The target is a UspA domain-containing protein from Pseudomonadota.

Target sequence: MSSPAGPVSSRAPRKFLVVIDKTPECAVALRFAARRAQHTGGRVTLMCAASLPDFQQWRGVEEIMRDEAHAEAEGLLHEAAKTVNELAGILPELVIPYGAVTDCLPQLLKADKDISILVLASATGKEGPGPLVSMFGAAVQAIPVTIVPGNFTPEQIDALA

Starting binder sequence: NFIMKLYHPEGIQIIPNLKLMGEKQYEDALAHIKDSIEAAKGYPGFEKALKKFKEEYLKLVNQ

All structures and binding outcomes here are computed predictions, not laboratory measurements.

Problem: Binder S36, in the first helix, hydrogen-bonds to target R36. Is S36D predicted to improve on the starting design, our initial reference?

Solution: No, it is a large step backward, and the binder can no longer be placed reliably on the target. Aspartate looks like a natural partner for arginine, but this spot may not accommodate its extra bulk or charge.

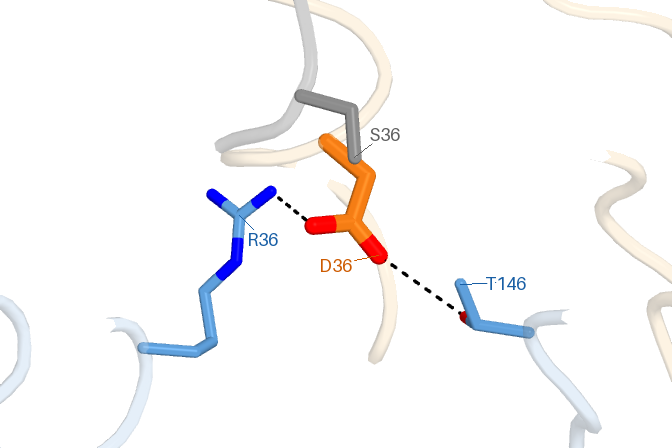
S36D beside target R36 and T146, with the old side chain gray, the new one orange and target residues blue. In every panel, a dashed line is a polar contact in that particular model; the discussion ignores those that don't recur across predictions.

Problem: Binder P16, in the second strand, only grazes target P144. Would P16M be preferred over the reference?

Solution: Yes, it is predicted to bind better. M16 packs against target P144, while binder I3 gains contact with target A139, and binder H8 and E10 with target L160. Binder N17 loses its hydrogen bond to target Q141, and binder A29 leaves target P144. Methionine probably offers a longer nonpolar reach and suits a strand better than proline. This design becomes the reference.

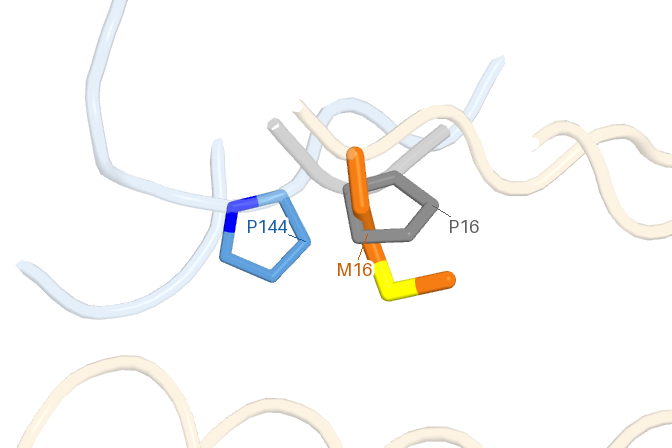
P16M beside target P144.

Problem: Binder N17, in the second strand, rests against target A139 and hydrogen-bonds to its backbone. True or false: N17F is predicted to bind less tightly than the reference.

Solution: True, far less tightly, and no dependable complex emerges. Phenylalanine's side chain cannot make that hydrogen bond, and its ring may crowd the target loop.

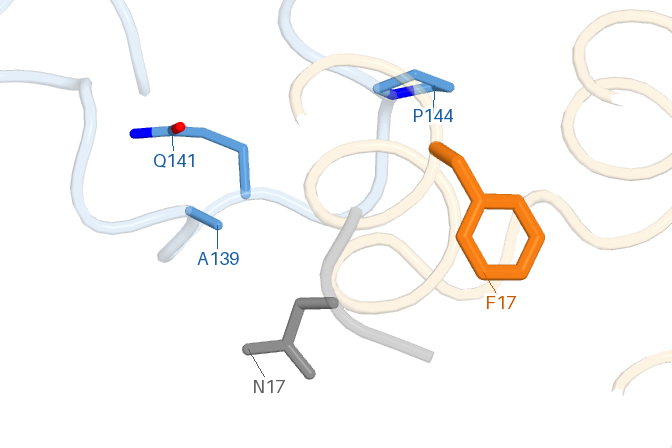
N17F overlaid on the reference pose, with target A139, Q141 and P144.

Problem: Binder M16 lies against target P144. If we introduce M16D, does predicted binding go down?

Solution: Yes, it drops sharply, leaving the binding mode uncertain. A short, charged side chain is probably a poor partner for the nonpolar ring of the target's proline.

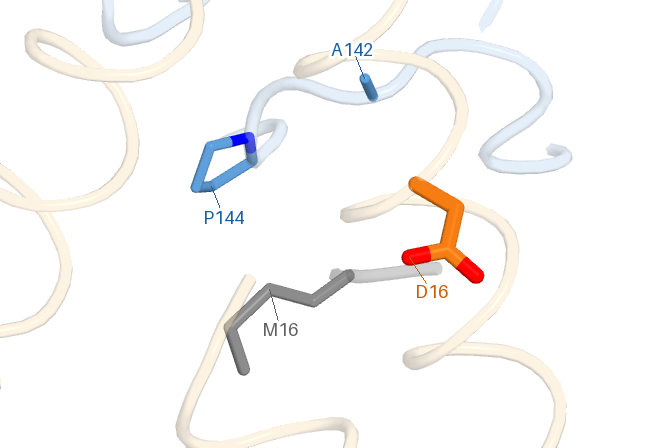
M16D overlaid on the reference pose, with target A142 and P144.

Problem: Binder I33, in the first helix, has no consistent contact with the target. Is I33L an improvement over the reference?

Solution: No, it is predicted to be on par. Leucine also stays clear of the target, which may explain the tolerance. Binder A29 regains target P144, while binder I3, I15 and Q25 lose contacts. The reference keeps I33.

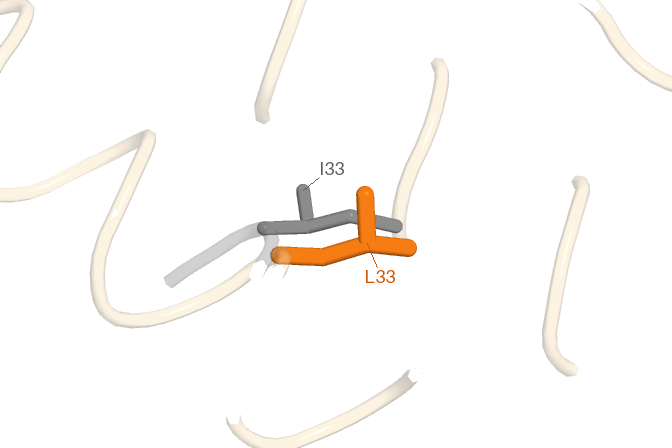
I33L, with no target residue near enough to show.

Problem: Binder I15, in the second strand, pairs its backbone with target V145 and packs against target I147. Would I15V be preferred over the reference?

Solution: No, neither is predicted to bind better. Valine keeps the backbone hydrogen bond and touches target A139 instead of I147, apparently an even trade between two strand-favoring residues. The reference stands.

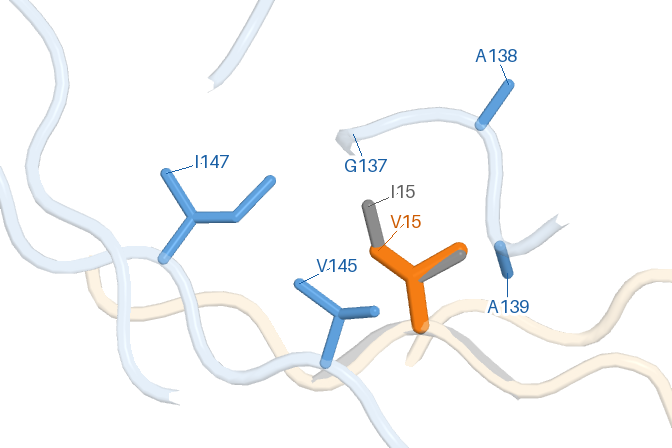
I15V among target G137, A138, A139, V145 and I147.

Problem: Binder S36 still hydrogen-bonds to target R36. True or false: S36G is predicted to bind less tightly than the reference.

Solution: False; modelled binding is roughly equal. Glycine only brushes target R36, but binder H32 gains a backbone hydrogen bond with that arginine, perhaps compensating. Together with S36D, this suggests that being small and uncharged matters more here than having a hydroxyl. S36 stays.

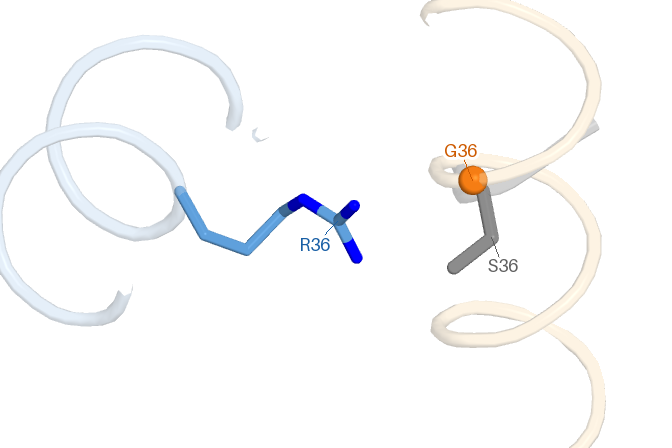
S36G beside target R36.

Problem: Binder I12, in a loop, nestles against target F152 and L160. If we introduce I12M, does predicted binding go down?

Solution: Yes, it falls steeply, with no trustworthy placement of the binder. Methionine is also hydrophobic, so this patch may depend on isoleucine's compact, branched shape.

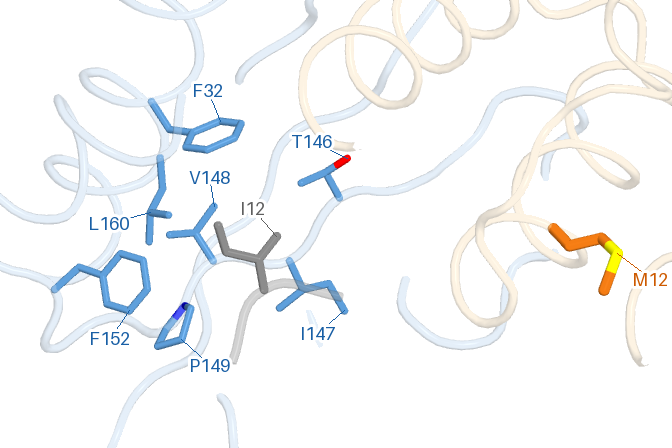
I12M overlaid on the reference pose, with target residues including F32, V148, F152 and L160.

Problem: Binder A31, in the first helix, touches target R14. Is A31Q an improvement over the reference?

Solution: No, the prediction puts them level. Glutamine touches the same arginine without adding a hydrogen bond, so its extra length seems to offer little. The mutation is not carried forward.

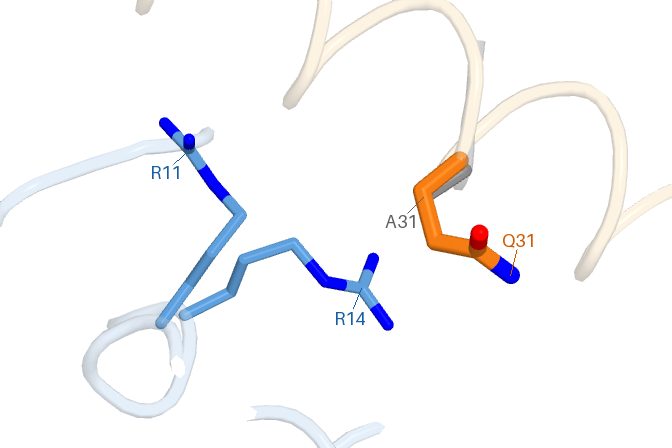
A31Q beside target R11 and R14.

Problem: Binder Q13, in the second strand, forms a backbone-to-backbone hydrogen bond with target I147. Would Q13M be preferred over the reference?

Solution: No, neither has the edge in predicted binding. Methionine preserves that bond, and the swap is probably tolerated because the pairing uses only main-chain atoms. Q13 stays.

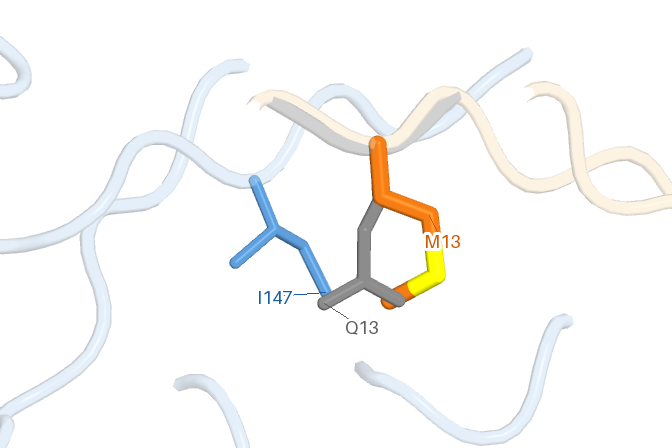
Q13M beside target I147.

Problem: Binder H32, in the first helix, hydrogen-bonds to target R36 and T146 and leans on target I117. True or false: H32Y is predicted to bind less tightly than the reference.

Solution: True, by a wide margin, and the complex becomes poorly defined. Tyrosine retains a ring, but it is probably too long to reproduce histidine's hydrogen bonds in this space.

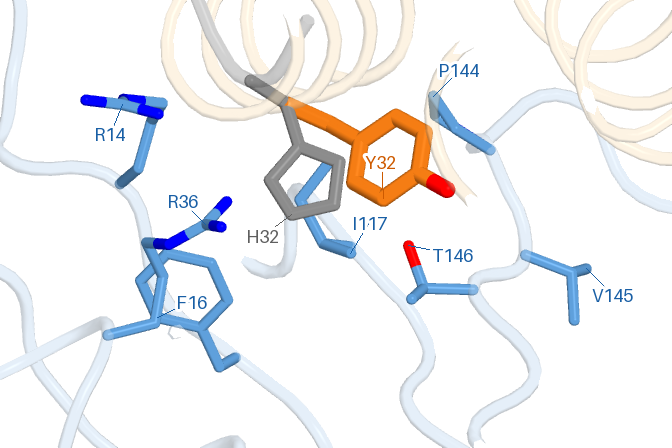
H32Y overlaid on the reference pose, with target residues including R36, I117 and T146.

Problem: Consider binder H32 again, with its contacts to target R36, I117 and T146. If we introduce H32N, does predicted binding go down?

Solution: Yes, it drops a long way, and no reliable arrangement is found. Asparagine can hydrogen-bond but may lack the reach and packing surface. With larger and smaller replacements both faring badly, histidine's particular geometry appears important.

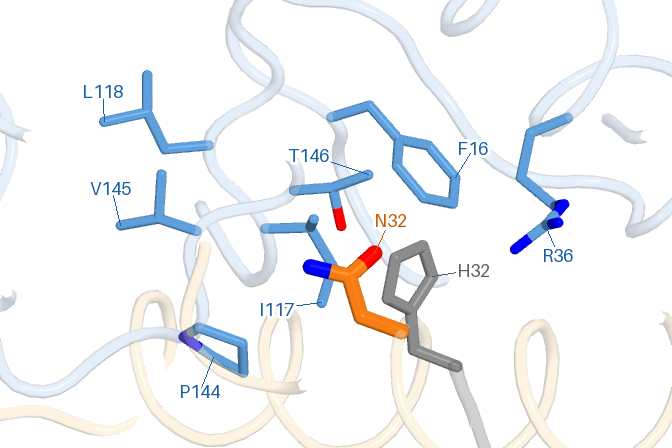
H32N overlaid on the reference pose, with target residues including R36, I117 and T146.

Problem: Binder I15 contacts target I147 and pairs with the backbone of target V145. Is I15L an improvement over the reference?

Solution: No, it is a major predicted setback, with the binder's position unresolved. Isoleucine and the tolerated valine both branch at the beta carbon. Leucine branches farther out, which may suit the strand or its packing less well.

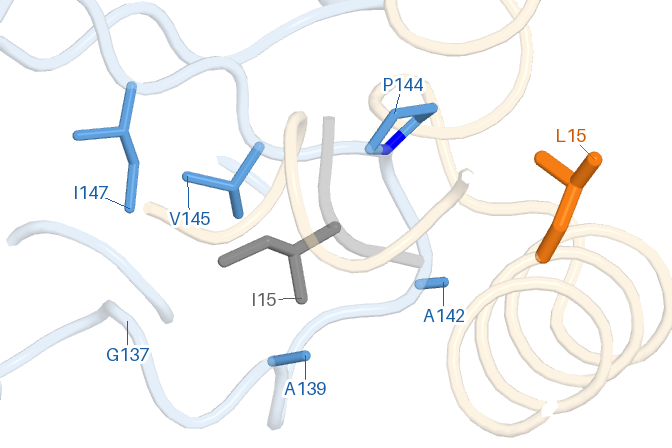
I15L overlaid on the reference pose, with target residues including A139, V145 and I147.

Problem: Binder E47, in the second helix, makes no lasting contact with the target. Would E47Q be preferred over the reference?

Solution: No, the reference is predicted to bind far better, and the variant yields no convincing complex. The interface contacts do not explain this result.

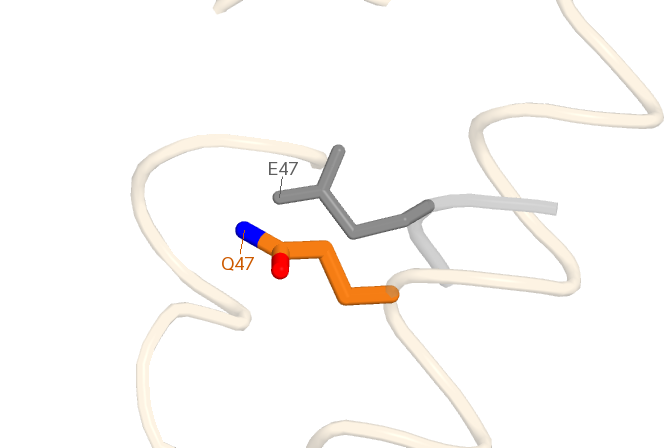
E47Q overlaid on the reference pose, with no target residue near enough to show.

Problem: Binder E27, in the first helix, only skims target R11 in the reference. True or false: E27K is predicted to bind less tightly.

Solution: False; computed binding is about the same. Lysine finds no regular partner on the target, and the original contact was probably too marginal for a charge reversal to matter. E27 stays.

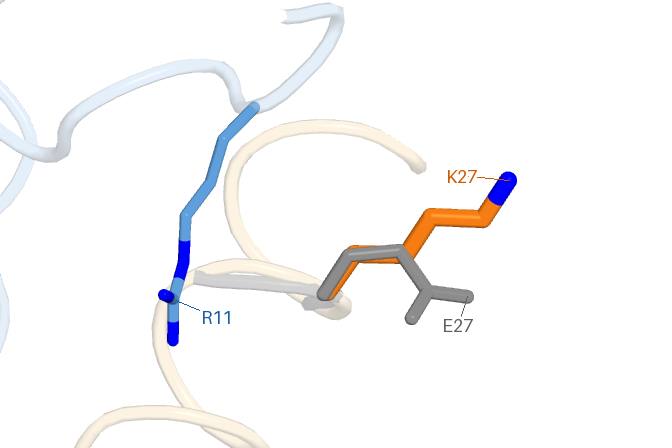
E27K beside target R11.

Problem: Binder I12 sits against target F152 and L160. If we introduce I12E, does predicted binding go down?

Solution: Yes, it plunges, and the binder has no well-supported position. Burying a carboxylate among nonpolar residues is likely costly, and glutamate, like methionine, lacks isoleucine's beta branch.

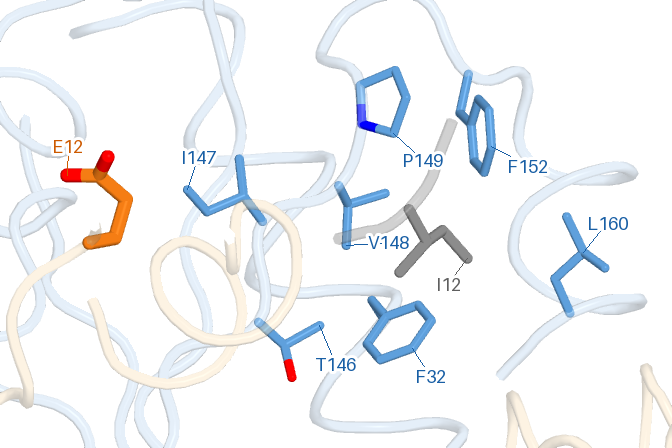
I12E overlaid on the reference pose, with target residues including F32, V148, F152 and L160.

Problem: Binder Y43, in a loop between the helices, has no persistent target contact. Is Y43V an improvement over the reference?

Solution: Yes, it is a predicted improvement. Valine itself only brushes target A159 and L160. Elsewhere, binder I12, Q13 and I15 gain packing against target T146, I147 and A139, respectively, while binder H8 and E10 leave target L160 and binder I12 leaves target F152. The smaller side chain may help indirectly, letting the binder's strand settle against the target. The mutation is kept.

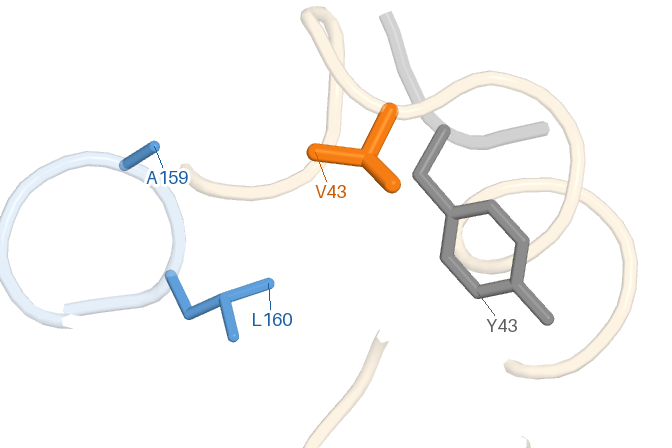
Y43V beside target A159 and L160, with the previous binder overlaid on the new pose.

The best design overall is P16M/Y43V, which is predicted to bind far better than the start and has a confidently modelled interface.

Final binder sequence: NFIMKLYHPEGIQIIMNLKLMGEKQYEDALAHIKDSIEAAKGVPGFEKALKKFKEEYLKLVNQ

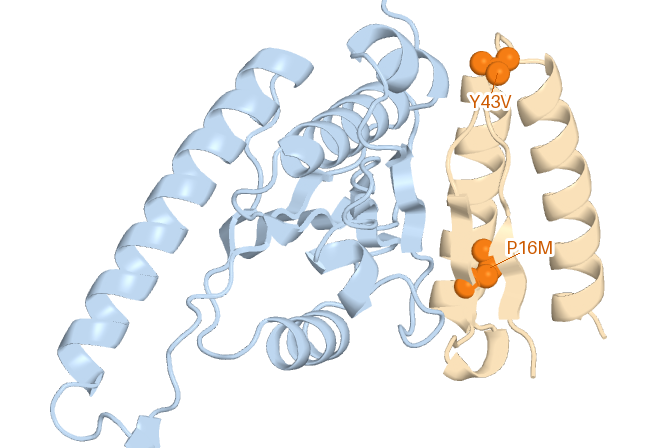
The final complex, with the target pale blue, the binder pale orange and the side chains changed by P16M/Y43V as orange spheres.

The predictions favor a binder that pairs a strand with target V145 and I147 and lays a helix across target R14 and R36. In and beside that strand, they favor isoleucine at binder position 12 for the hydrophobic patch around target L160, beta-branched isoleucine or valine at 15, nonpolar methionine at 16 against target P144, and asparagine at 17 to hydrogen-bond to the backbone of target A139.

On the binder's helix, they favor histidine at 32, bridging target R36 and T146, and a small, neutral residue at 36. Binder D35 forms a salt bridge with target R14, though its contribution is untested. In the following loop, valine is preferred to tyrosine at 43.

Binder positions 13, 27, 31 and 33 tolerate the replacements tried, without benefit. The predictions argue against acidic residues at 12, 16 and 36, bulky aromatic replacements at 17 and 32, and even the mild-looking I12M, I15L, H32N and E47Q.